Side-chain changes in a minibinder against a bacterial response regulator

The target is a response regulator from Pseudomonadota, or possibly one domain of it.

Target sequence: MTIQTILVVEPSPIERAQLSSILTTAGYTVTVAGDGEEAVEIARREGPDLILMEVVMPGLNGYQATRALTRSEDESLARIPVILISAKGQDTDKVWGLRQGAIDYLVKPVTEHELLTRIADI

The binder is an 89-residue miniprotein with this starting sequence: MTRKEQLEAIRKEMEKLADKKEEKAKRNVKEGIKKGKSKKKIAKEVLISAVYDLQEALYKQDGVKSPDDYHDVYMEIKRPRVQKIIDAQ

The site on the target includes a helical stretch bearing D91, T92, D93, V95, W96 and R99, which mixes charged and nonpolar surface. Helical residues Y63, Q64 and R67 and loop residues N61, K88 and Q90 complete it.

At the start, the binder's second helix sets K44, I48, V51, Y52 and Q55 along the target from D91 to R99. Its third helix contributes P67, D68, H71, D72, M75 and R79. Every structure and outcome described here comes from computational prediction, and none has been measured. Each step alters the best design so far, called the reference, and is compared with it.

Step 1. S to D at position 66 is computed to be favorable. The serine, in a binder loop, has no lasting contact with the target, and the aspartate only grazes target Q64. An aspartate just ahead of the third helix may stabilize that helix's start, but the contacts alone do not explain the gain. The change is carried forward.

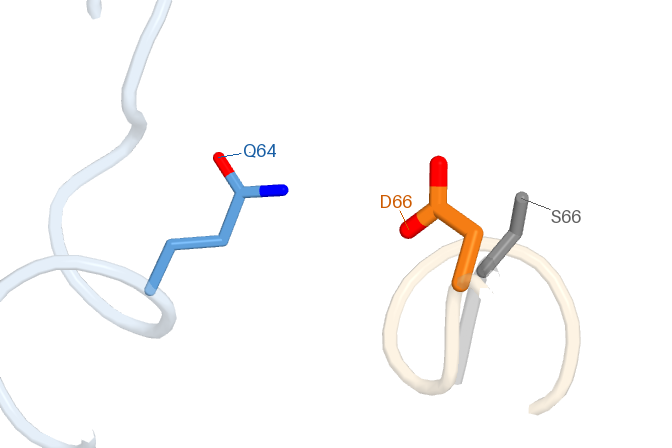
S to D at position 66, with the old side chain in gray, the new one in orange and target Q64 in blue. Only one of the repeated predictions is pictured each time, with dashes for its possible hydrogen bonds; the discussion ignores those that don't recur across predictions.

Step 2. R to P at position 79 scores below the reference. From the third helix, the arginine hydrogen-bonds to target Q90 and T92, whereas proline holds neither. Binder D68 also loses its hydrogen bond to target N61. Proline cannot donate hydrogen bonds and may distort the helix, and the arginine stays.

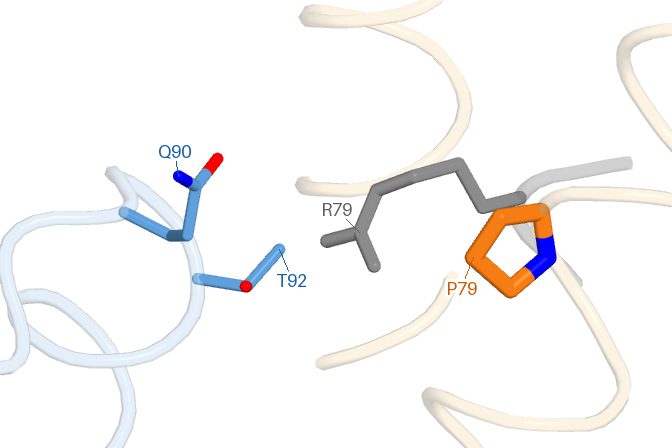
R to P at position 79, with target Q90 and T92.

Step 3. K to M at position 44 is computed to be strongly unfavorable. In this reference the lysine, on the second helix, both rests against target D91 and forms a salt bridge with it. Methionine keeps the contact without the charge, which suggests that a positive group matters beside this aspartate.

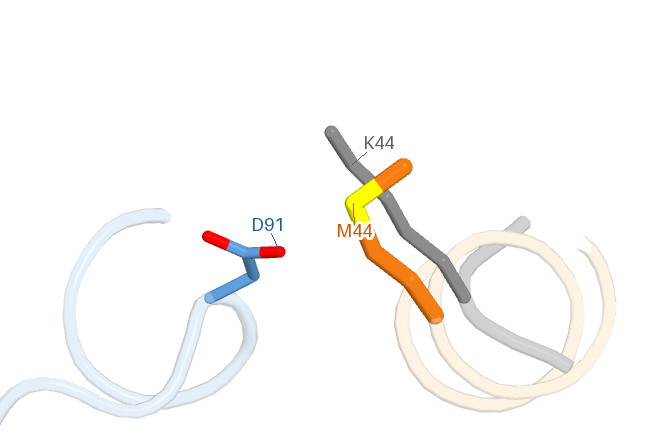
K to M at position 44, beside target D91.

Step 4. With D to Y at position 72, the design scores far below the reference. The aspartate, on the third helix, pairs with target K88 despite lying near the like charge of target D93. Tyrosine removes the charge and adds bulk, but the variant cannot be placed reliably on the target, so its contacts are unknown.

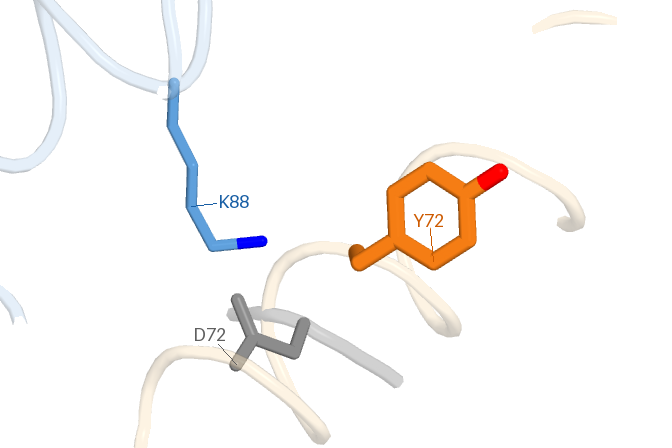
D to Y at position 72, with target K88.

Step 5. Y to K at position 52 and D to I at position 68 together score far below the reference. On the second helix, the tyrosine lies against target V95 and R99, and lysine retains only R99. On the third, the aspartate hydrogen-bonds to target N61 and W96 and forms a salt bridge with R67. Isoleucine keeps the contact with target Y63 and leans on V55, V56 and N61, but makes none of those bonds. New contacts elsewhere, including binder L58 with target W96, do not compensate, and the cost cannot be divided between the changes.

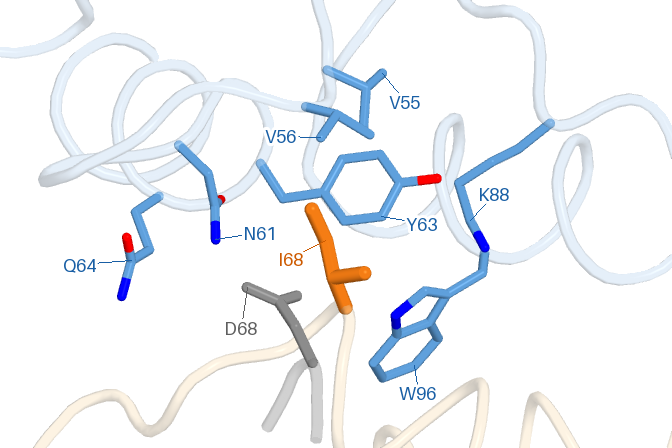
D to I at position 68, among target residues including V55, V56, N61, Y63 and W96.

Step 6. Y to F at position 52, combined with Q to N at position 89, is computed to be unfavorable. Phenylalanine covers target V95 and R99 as tyrosine does, and the binder's terminal residue 89 has no stable target partner in either form. The contacts leave the loss unexplained, and neither change is kept.

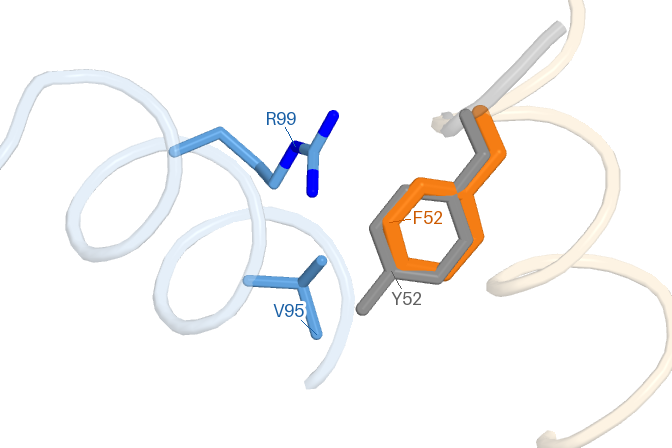
Y to F at position 52, with target V95 and R99.

Step 7. Y to A at position 59 scores above the reference. Neither side chain at this second-helix position engages the target consistently, so the benefit may be indirect. The alanine becomes part of the reference.

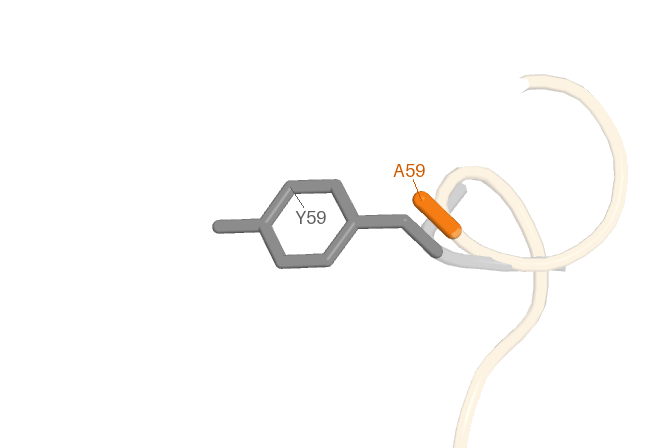
Y to A at position 59, with no target residue near enough to be drawn.

Step 8. Q to E at position 55 and V to T at position 73 are jointly computed to be favorable. The glutamine touches and hydrogen-bonds to target R99, and glutamate turns this into a salt bridge. Binder residue 73, on the third helix, has no persistent target contact before or after, while binder H71 loses a contact with target D93. The new charge pair is a plausible cause of the gain, although it is not tested alone. Both changes are carried forward.

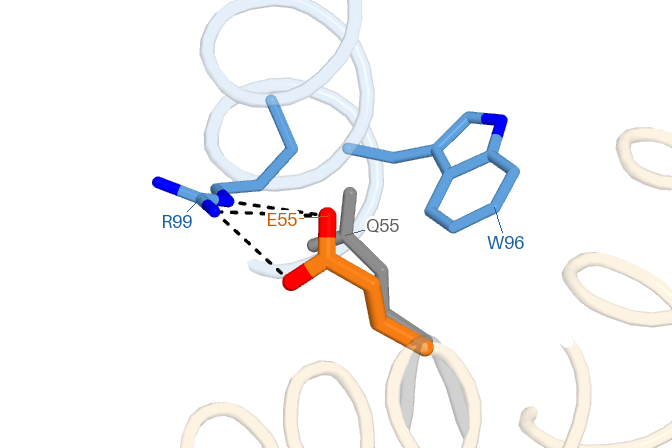
Q to E at position 55, with target W96 and R99.

Step 9. D to N at position 68 scores far below the reference. Asparagine has nearly the shape of aspartate, but it cannot form the salt bridge with target R67, and no dependable binding arrangement emerges. Shape alone appears insufficient here.

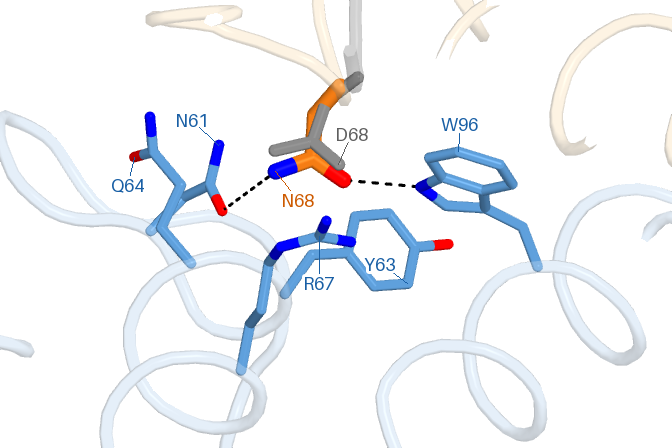
D to N at position 68, with target N61, Y63, Q64, R67 and W96.

Step 10. D to E at position 68 is computed to be strongly unfavorable. Glutamate preserves the salt bridge with target R67, the hydrogen bond to W96 and the contact with Y63, but loses the hydrogen bond to N61. A salt bridge gained between binder K44 and target D91 does not offset this. The extra methylene probably prevents the carboxylate from meeting all its partners at once.

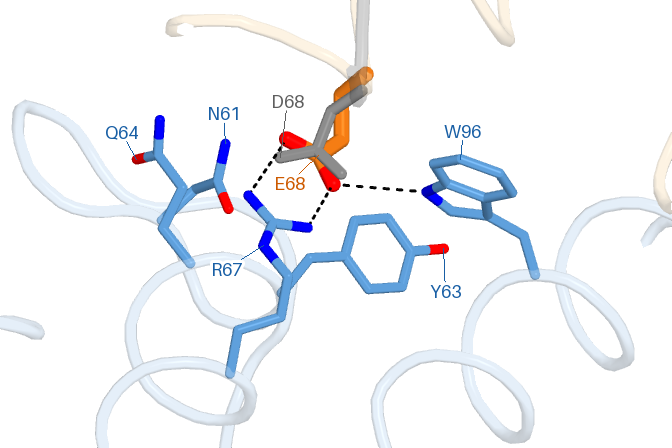
D to E at position 68, with target N61, Y63, Q64, R67 and W96.

Step 11. After D to L at position 72, the design scores below the reference. Leucine removes the like charge near target D93 but merely brushes K88, the aspartate's salt-bridge partner. Losing that attraction seems to outweigh any relief of repulsion, even though binder K44 again pairs with target D91.

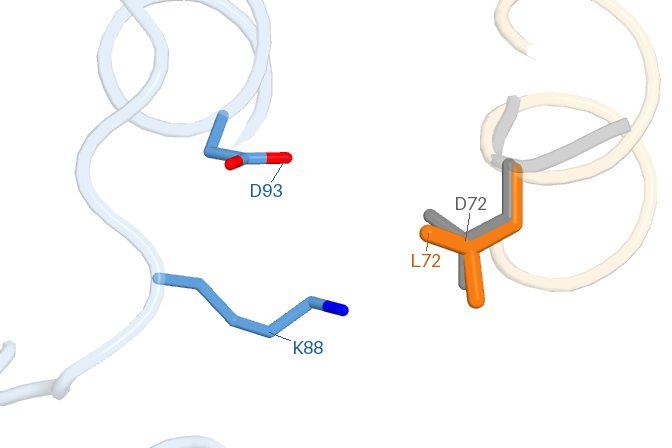
D to L at position 72, with target K88 and D93.

Step 12. Y to F at position 52, now alone, scores about level with the reference. Either ring rests on target V95 and R99, so the hydroxyl appears dispensable. This hints that the terminal change contributes to the loss in step 6, although the reference has since changed. Tyrosine is retained.

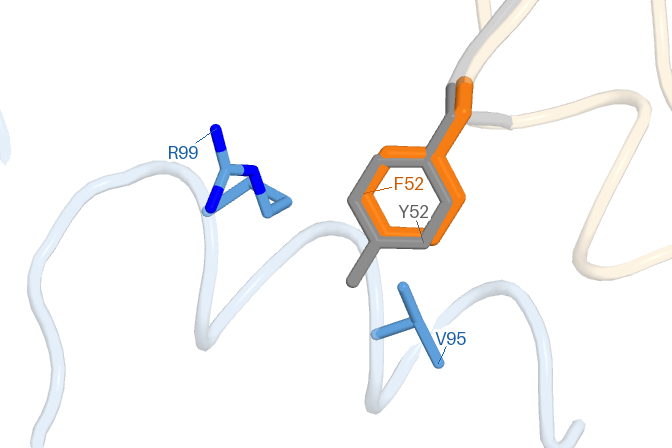
Y to F at position 52, beside target V95 and R99.

Step 13. H to F at position 71 with D to E at position 72 is computed to be roughly neutral. The histidine hydrogen-bonds to the backbone of target T92 and lies against W96. Phenylalanine gives up that bond and fits against target T92, D93 and W96. Glutamate keeps both the salt bridge with target K88 and the proximity to D93. Each change may be tolerated, or their effects may cancel, and neither is adopted.

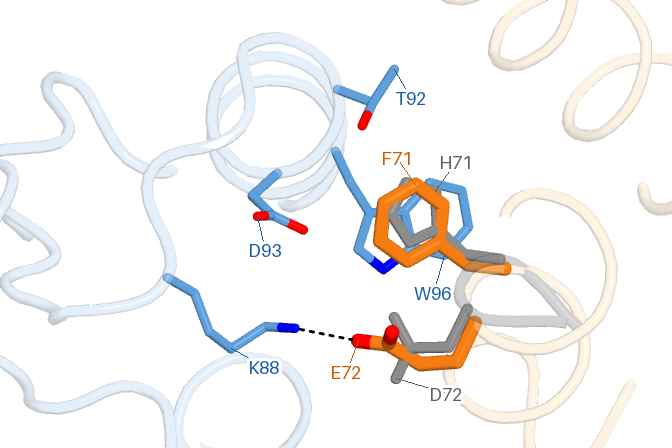
H to F at position 71 and D to E at position 72, with target K88, T92, D93 and W96.

Step 14. V to A at position 51 scores far below the reference. The valine, on the second helix, sits against target T92 and V95, while alanine scarcely reaches T92. Binder Y52 also loses its contact with target R99, and binder R79 its hydrogen bond to target T92. Some contacts form elsewhere, but the valine's bulk seems important for seating the interface.

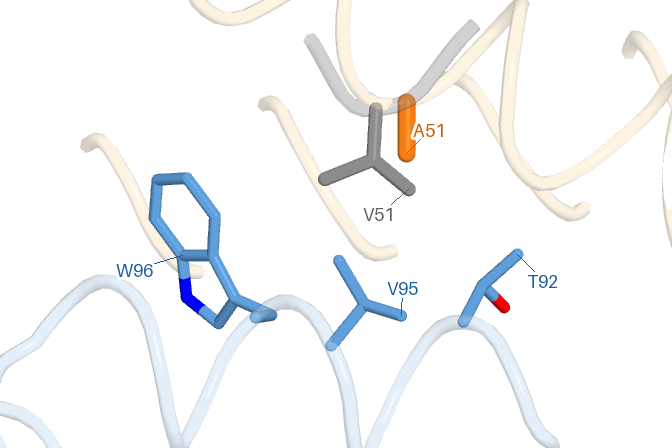
V to A at position 51, with target T92, V95 and W96.

Step 15. R to P at position 79, repeated on the present reference, is computed to be strongly unfavorable. The hydrogen bond to target T92 disappears again, and this time the binder shifts. Binder V51 leaves target T92, binder E55 loses its salt bridge with target R99, and binder D68 its hydrogen bond to target N61. Either the missing arginine or a distorted helix could be responsible.

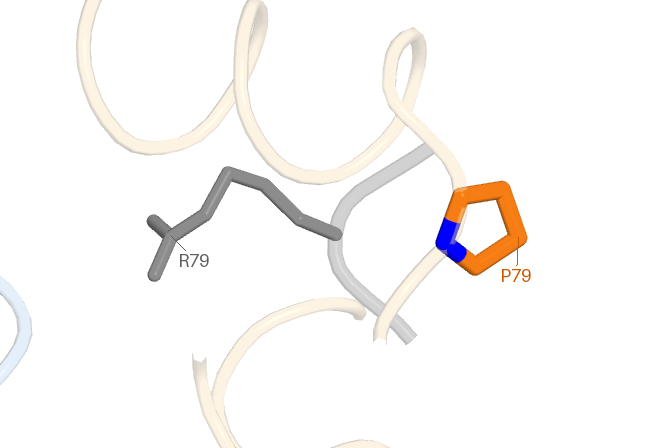
R to P at position 79, with the old binder laid onto the new pose and no target residue near enough to be drawn.

Step 16. With K to Y at position 44, the design scores far below the reference. The lysine lies against target D91, whereas the tyrosine contacts target V95 and hydrogen-bonds to R99 in a different binding arrangement. These contacts therefore belong to a displaced binder and do not simply add to the earlier interface.

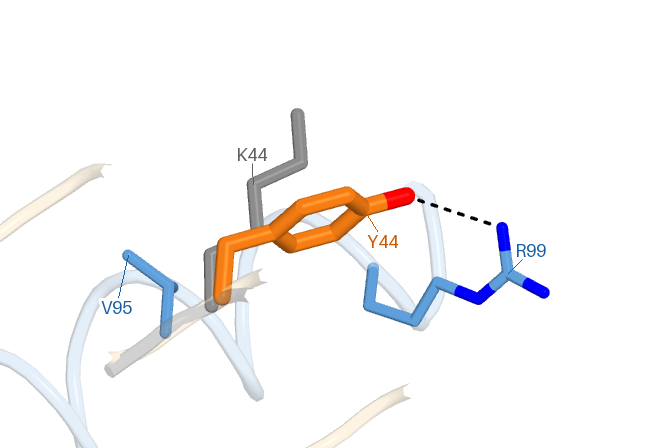
K to Y at position 44, with target V95 and R99 and the old binder laid onto the new pose.

Step 17. D to Q at position 68 together with D to R at position 72 is computed to be strongly unfavorable. The carboxylates that pair with target R67 and K88 are both gone, and arginine could repel K88. The binder's placement is too uncertain to confirm this or to separate the two effects.

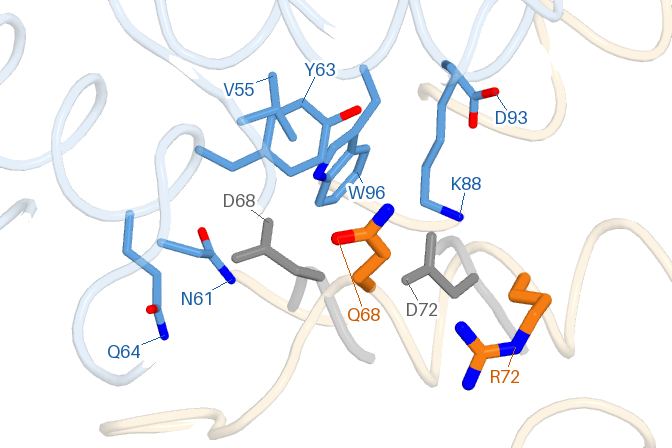
D to Q at position 68 and D to R at position 72, with target residues including N61, Y63, K88, D93 and W96.

Step 18. K to L at position 44 scores far below the reference. Leucine still touches target D91, but the binder docks differently. Like methionine and tyrosine, it lacks a positive charge, which may help orient the binder even though the lysine's salt bridge appears in only some models.

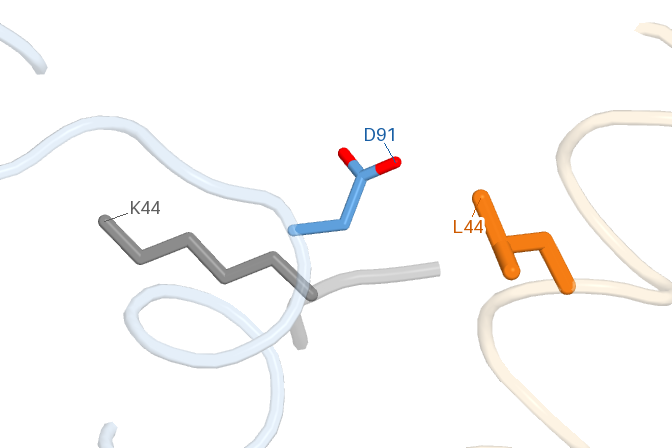
K to L at position 44, with target D91 and the old binder laid onto the new pose.

The best design overall is the reference from step 8, which scores far above the starting design. It carries Q to E at position 55, Y to A at position 59, S to D at position 66 and V to T at position 73.

Final sequence: MTRKEQLEAIRKEMEKLADKKEEKAKRNVKEGIKKGKSKKKIAKEVLISAVYDLEEALAKQDGVKDPDDYHDTYMEIKRPRVQKIIDAQ

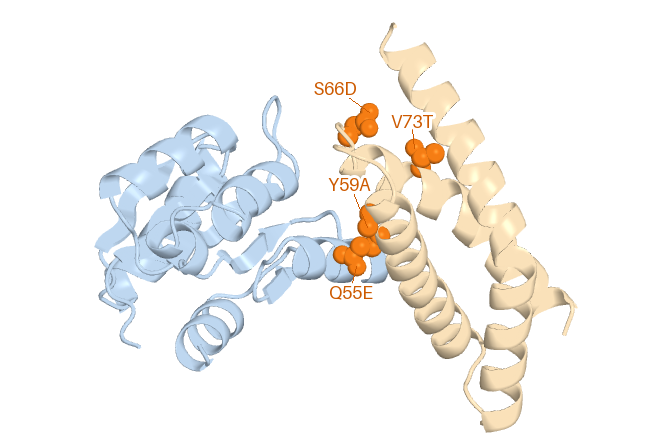
The final complex, with the target in pale blue, the binder in pale orange and the side chains that differ from the start as orange spheres.

The predictions favor a binder that covers target T92, V95 and W96 and matches the charges around them. Binder position 68 calls for aspartate, whose charge and length appear suited to target N61, R67 and W96 together. An acidic residue is preferred at binder position 72, facing target K88, and probably at 55, facing target R99. The favored basic residues are lysine at 44, beside target D91, and arginine at 79, bonded to target T92, although the latter is compared only with proline.

For nonpolar contact, the predictions favor valine at binder position 51 and accept either tyrosine or phenylalanine at 52. Phenylalanine at 71 is tolerated alongside glutamate at 72. Binder I48, P67 and M75 also touch the target but remain untested, while aspartate at 66 and alanine at 59 help with little or no direct contact. The changes to avoid are uncharged residues at 44, 68 or 72, a longer acid at 68, a smaller side chain at 51 and proline at 79.